The target is a clostridial homolog of stage 0 sporulation protein A: MLRPGIKILVIEDDPNSARLLHDLLTRQGAIVVCENNGPAAMARIEKENFDLILLDLRLPGQNGFVVAEHLRRHPASANLPIIVISAFADRQNRLRAYEAGADIFLSKPIDVQELLLIIKNQVDRKFFKGSVNWAP

The starting binder is a nanobody, numbered sequentially along its chain: QVQLQESGGGLVQPGGSLRLSCAASGSIVSILSVGWYRQTPGNQRELVATITREGNTFYADSLKGRFTISRENAENTVYLQMNSLKPEDTAIYYCKYRIAISEFRAAKYWGQGTQVTVSS

Predicted structure:
């Protein structure tokens, strides 16, 4: 189970894949916003706060690596965990994804339990990274 | 066909360590990920650690940094180093290999399980 209220932006152009991810993550307690292109995703980030981004590199009409780079340059998303998902998992594409700013690269097909574990690790790591919390 | 052999379980005192191994044999071409799961009586299997094709590792929060998953590529073997073991870690541990069949399909292979018992 994800912490209730974790907000995830899904950038995926295939409506069936987007709906599957939406239903899966919402069932686990997340708030999910789906966008099918980079410009729409950037507009959403300017309006809302997110905890994590799922980015499918296959976006018609736009280079998914460029979307990742834009996310890293924008102040509202620069420090968000970015999980890239791709069917084309050769070493060159993985390296390009990391160079563009991805934190994690996942090869399709995706395993649900693994995806949930990875999301939890990324959100929890961000929450506790570099911080010392005082008990009151 | 892929067959998995798990080993390294057993009885250990609290605070002790065990190293589980999961060796894969057969025609193994494209591993997507290898995970360790554990199961206590009356509960579903819980994913506790995974290592992806890309080499990234992920752990359940309940482990609190006590376990380390690693991979030896030359032997198609994945390890789970379990340190600072507690009675609540008592379970049957299973490894699972995910192997790509195609762009959209993966085969899943499970080990038969190895018992880890941490006595109080």

All structures and binding changes here are computed predictions, not measurements.

## Step 1: S33R

The thing to know about S33R is that it greatly weakens the predicted interaction. Binder S33, in CDR1, hydrogen bonds to target E114. Arginine could in principle pair with that glutamate, yet the variant cannot be placed reliably on the target. The long side chain probably lacks room, so the starting design remains the baseline.

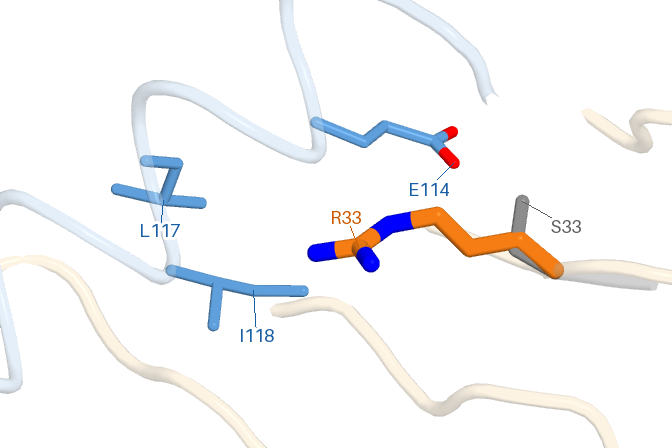
S33R near target E114, L117 and I118, with the old side chain gray, the new one orange and target residues blue. Only one of the repeated predictions is pictured each time, with dashes for its possible hydrogen bonds; only those that persist from model to model count as bonds in the text.

## Step 2: L32D

Quick pass on L32D: it seems to help predicted binding a great deal. This CDR1 leucine rests against target P109, whereas aspartate forms a salt bridge with target R94 and a hydrogen bond to target S107. These polar partners likely outweigh the contacts lost elsewhere, including the bridge from binder R98 to target E114. L32D joins the baseline.

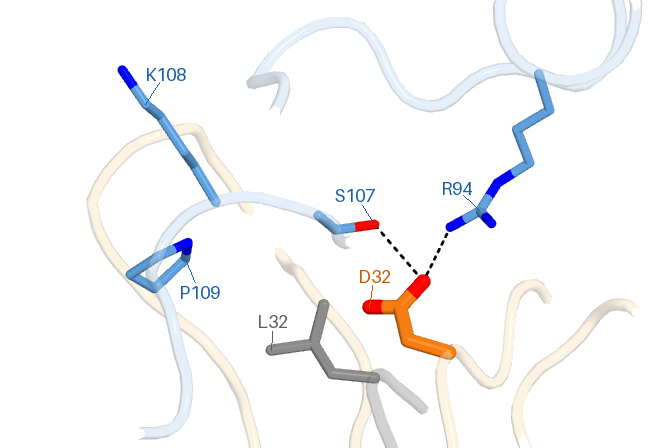
L32D with target R94, S107, K108 and P109.

## Step 3: F58W

The verdict on F58W is sharply reduced predicted binding. Binder F58, in CDR2, nestles among target I104, L117, I118 and N121, a mostly hydrophobic patch. With tryptophan, no trustworthy binding arrangement emerges. The larger ring may not fit, and F58 stays.

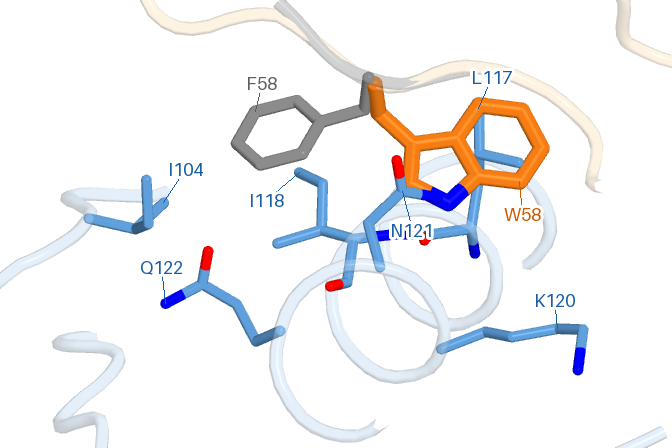
F58W, laid onto the earlier pose, with target I104, L117, I118 and N121.

## Step 4: F58H

In silico, F58H should lower affinity substantially, and it is dropped. Again the position of the binder is uncertain. Histidine is smaller and more polar than phenylalanine, so excess bulk cannot explain both results. The patch appears to select for shape and nonpolar character together.

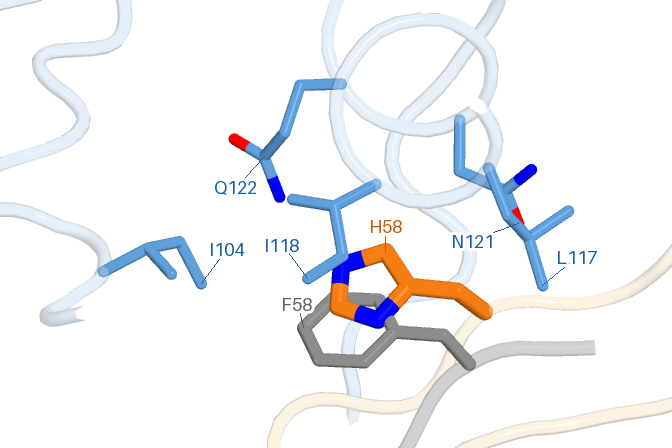
F58H with target I104, L117, I118 and N121.

## Step 5: S102P

Upon S102P, the complex is predicted to form less readily. This CDR3 serine only grazes target K108 and P109, and proline makes no consistent contact. However, binder E103 loses target R58 and A87, and binder A106 loses target P109. Proline restricts the backbone and may reshape the loop, so the baseline keeps serine.

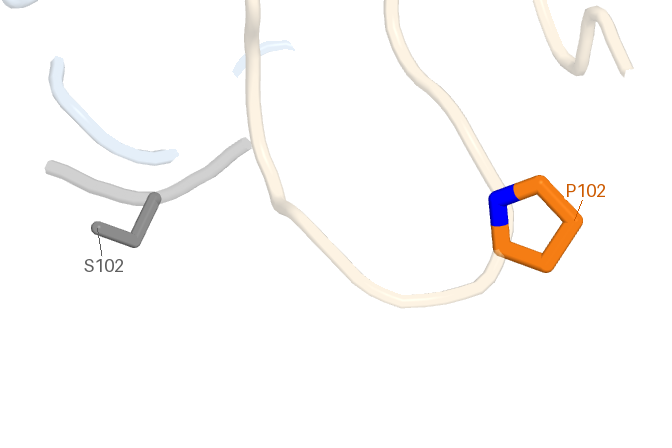
S102P, with the old binder laid onto the new pose and no target residue close enough to draw.

## Step 6: E54D

If the binder carries E54D, it is expected to bind more strongly. In the baseline, this CDR2 glutamate forms a salt bridge with target R94 and a hydrogen bond to target Y98. Aspartate keeps both with a shorter, less flexible side chain, which may fit better. Elsewhere, binder R98 gains a bridge to target D111, while binder D32 loses its bridge to R94. E54D is carried forward.

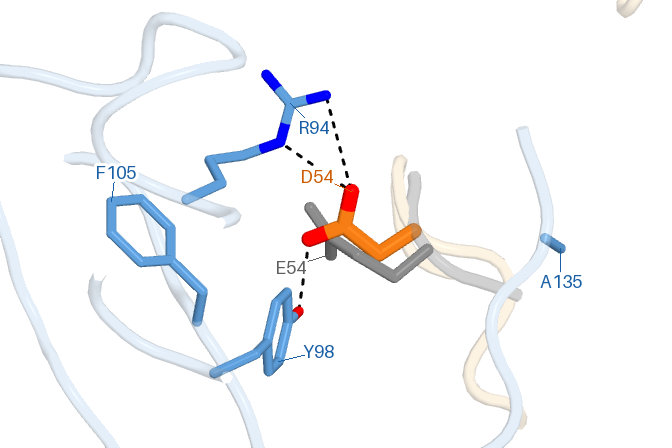
E54D with target R94, Y98 and F105.

## Step 7: D32I

The thing to know about D32I is that it severely weakens the modelled interaction. Isoleucine still touches target S107 but cannot make the hydrogen bond that aspartate does. Both leucine and isoleucine trail aspartate here, which suggests that a polar partner for S107 matters even without the bridge to R94. D32 stays.

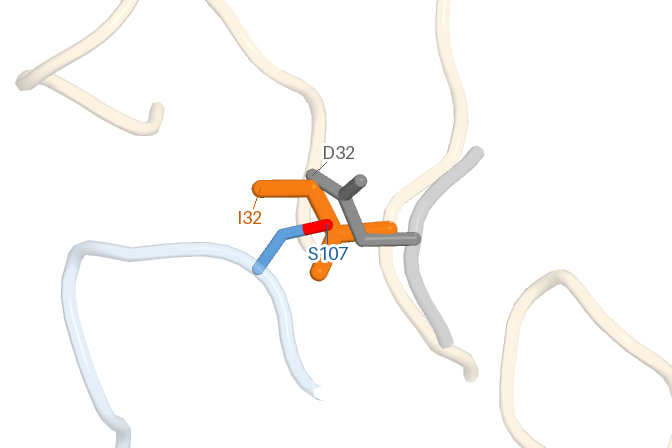
D32I beside target S107.

## Step 8: D54L

Quick pass on D54L: it seems to hurt predicted binding badly. Leucine resembles aspartate in shape but can neither pair with target R94 nor hydrogen bond to target Y98, and the variant has no dependable placement. The carboxylate, common to E54 and D54, is probably what this site needs. The baseline keeps D54.

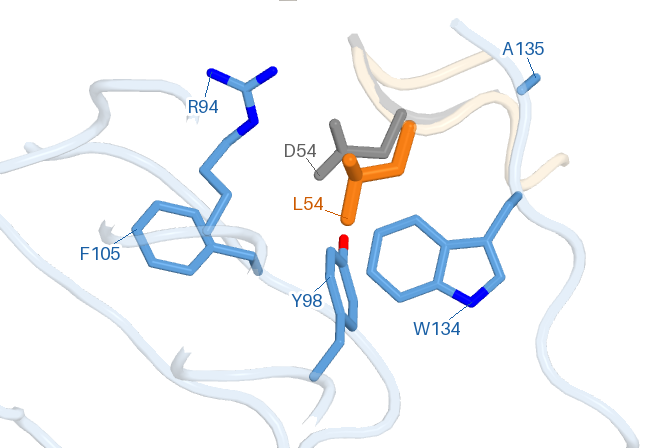
D54L, laid onto the earlier pose, with target R94, Y98 and F105.

## Step 9: A100D

The verdict on A100D is reduced binding in the prediction. This CDR3 alanine skims target K108 and P109, and aspartate merely brushes target S107. Meanwhile, salt bridges disappear between binder R98 and target D111 and between binder E103 and target R58. The added charge may unsettle the loop without finding a partner, and the edit is discarded.

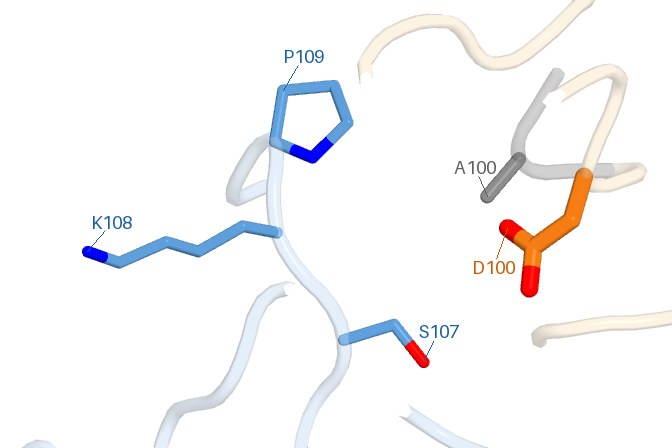
A100D with target S107, K108 and P109.

## Step 10: S102D

In silico, S102D should leave affinity about the same. Aspartate, like serine, makes only glancing contact with target K108 and P109. This tolerance fits the idea that proline acts through the backbone at this position. The baseline is unchanged.

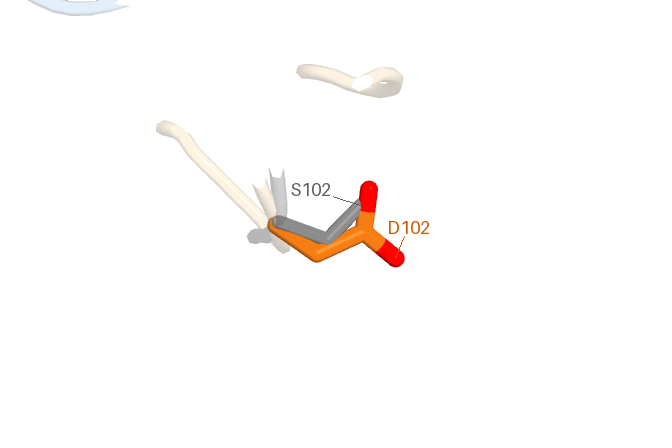
S102D, with no target residue close enough to draw.

## Step 11: T50L

Upon T50L, the modelled complex forms more readily. In the baseline, this CDR2 threonine leans on target L117, whereas leucine reaches target I118 and E114. Binder K96 and R98 also gain salt bridges to E114, though R98 gives up its bridge to target D111. Leucine plausibly fills the space along this helix better, and T50L enters the baseline.

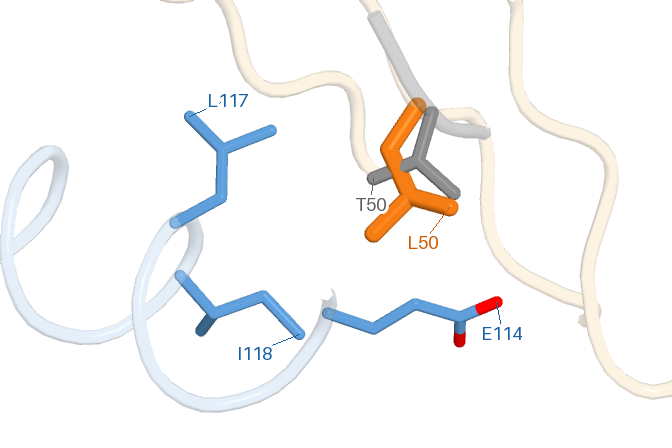
T50L with target E114, L117 and I118.

## Step 12: R98N

With R98N, the binder is expected to hold the target far less strongly. Binder R98, in CDR3, hydrogen bonds to the backbone of target P109, lies against D111 and forms a salt bridge with E114. Asparagine offers only a hydrogen bond to E114, and binder S33 loses its own bond to that residue. New contacts elsewhere apparently cannot replace arginine's reach and charge, so R98 stays.

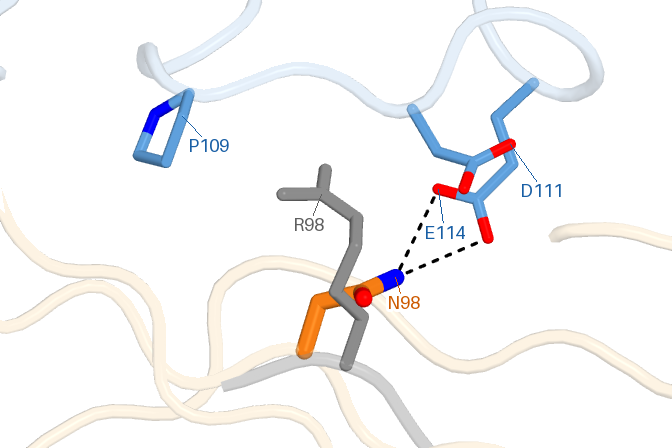
R98N with target P109, D111 and E114.

## Step 13: A106W

The thing to know about A106W is that it weakens the predicted interaction. This CDR3 alanine sits against target P109, and tryptophan keeps that contact while extending to target D111. The contacts do not explain the loss, but they show that touching more of the target need not help. The baseline keeps alanine.

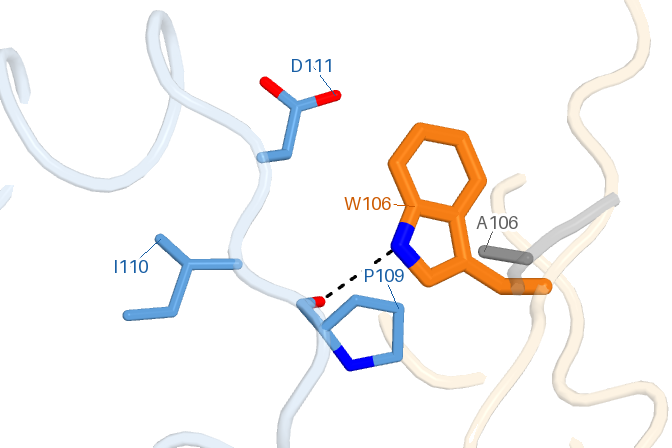
A106W with target P109, I110 and D111.

## Step 14: K108R

Quick pass on the binder edit K108R: it seems binding-neutral in the prediction. The CDR3 lysine hardly reaches target D111, while arginine forms a salt bridge with it. Binder K96 already pairs with D111, so another positive charge may add little. The edit is not kept.

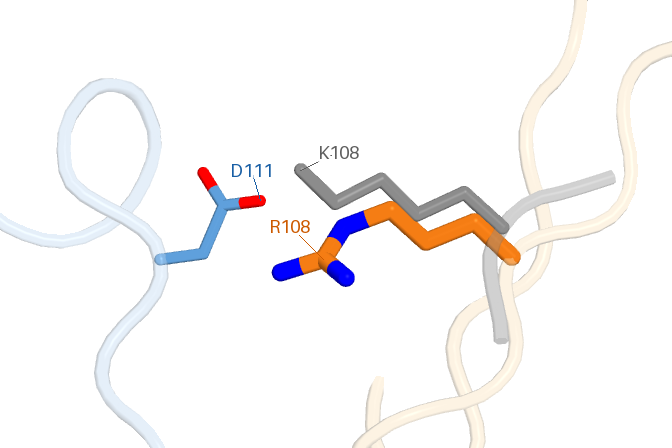
Binder K108R beside target D111.

## Step 15: Y59L

The verdict on Y59L is essentially unchanged predicted binding. This CDR2 position hydrogen bonds to target N121 through its backbone, which leucine does just as tyrosine does. That likely explains the tolerance, although binder D61 loses some contact with target K120. The baseline retains Y59.

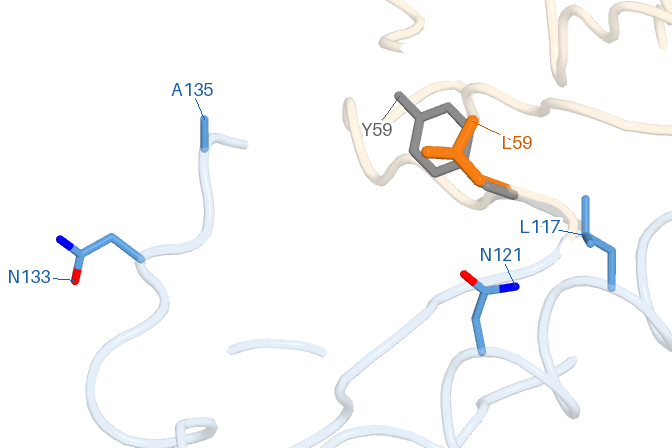
Y59L with target L117 and N121.

## Step 16: A100V

In silico, A100V should not appreciably alter affinity. Valine makes fuller contact with target P109 than alanine does, while binder R98 trades its salt bridge with target E114 for one with D111. A small nonpolar residue seems acceptable here, unlike aspartate, but valine brings no clear gain and is not adopted.

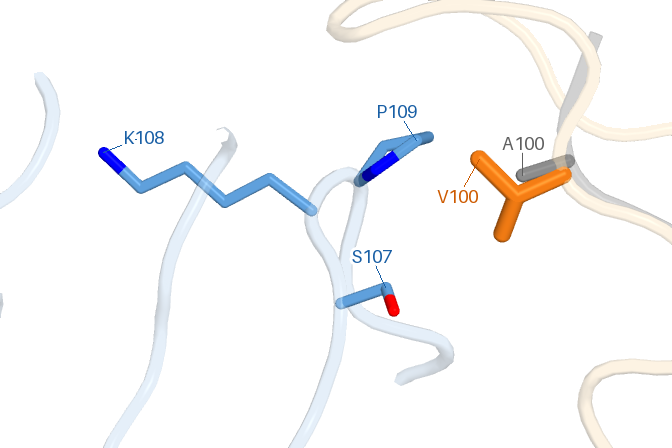
A100V with target S107, K108 and P109.

## What the predictions favor

The best design combines L32D, E54D and T50L, and is predicted to bind far better than the starting nanobody, with a confidently modelled interface.

Its sequence is: QVQLQESGGGLVQPGGSLRLSCAASGSIVSIDSVGWYRQTPGNQRELVALITRDGNTFYADSLKGRFTISRENAENTVYLQMNSLKPEDTAIYYCKYRIAISEFRAAKYWGQGTQVTVSS

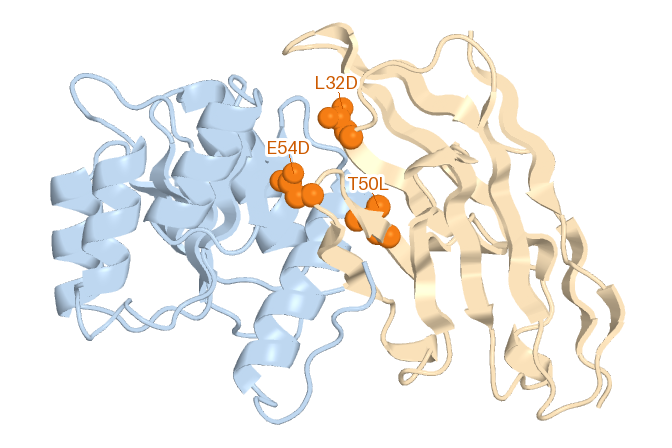
The final complex, with the target pale blue, the binder pale orange and the side chains that differ from the start as orange spheres.

The predictions favor a nonpolar center flanked by matched polar groups. At the center, binder F58 covers target I104, L117 and I118, with leucine at binder position 50 also meeting I118. On one flank, aspartates suit binder position 54, facing target R94 and Y98, and position 32, facing target S107. On the other, target D111 and E114 call for positive partners such as binder K96 and R98, with a small hydrogen-bonding serine at position 33.

Binder positions 59 and 108 tolerate the replacements tried, as do 100 with valine and 102 with aspartate, all without predicted gain. The predictions disfavor hydrophobic residues at 32 or 54, tryptophan or histidine at 58, arginine at 33 and asparagine at 98. Along the rest of CDR3, they argue against aspartate at 100, proline at 102 and tryptophan at 106.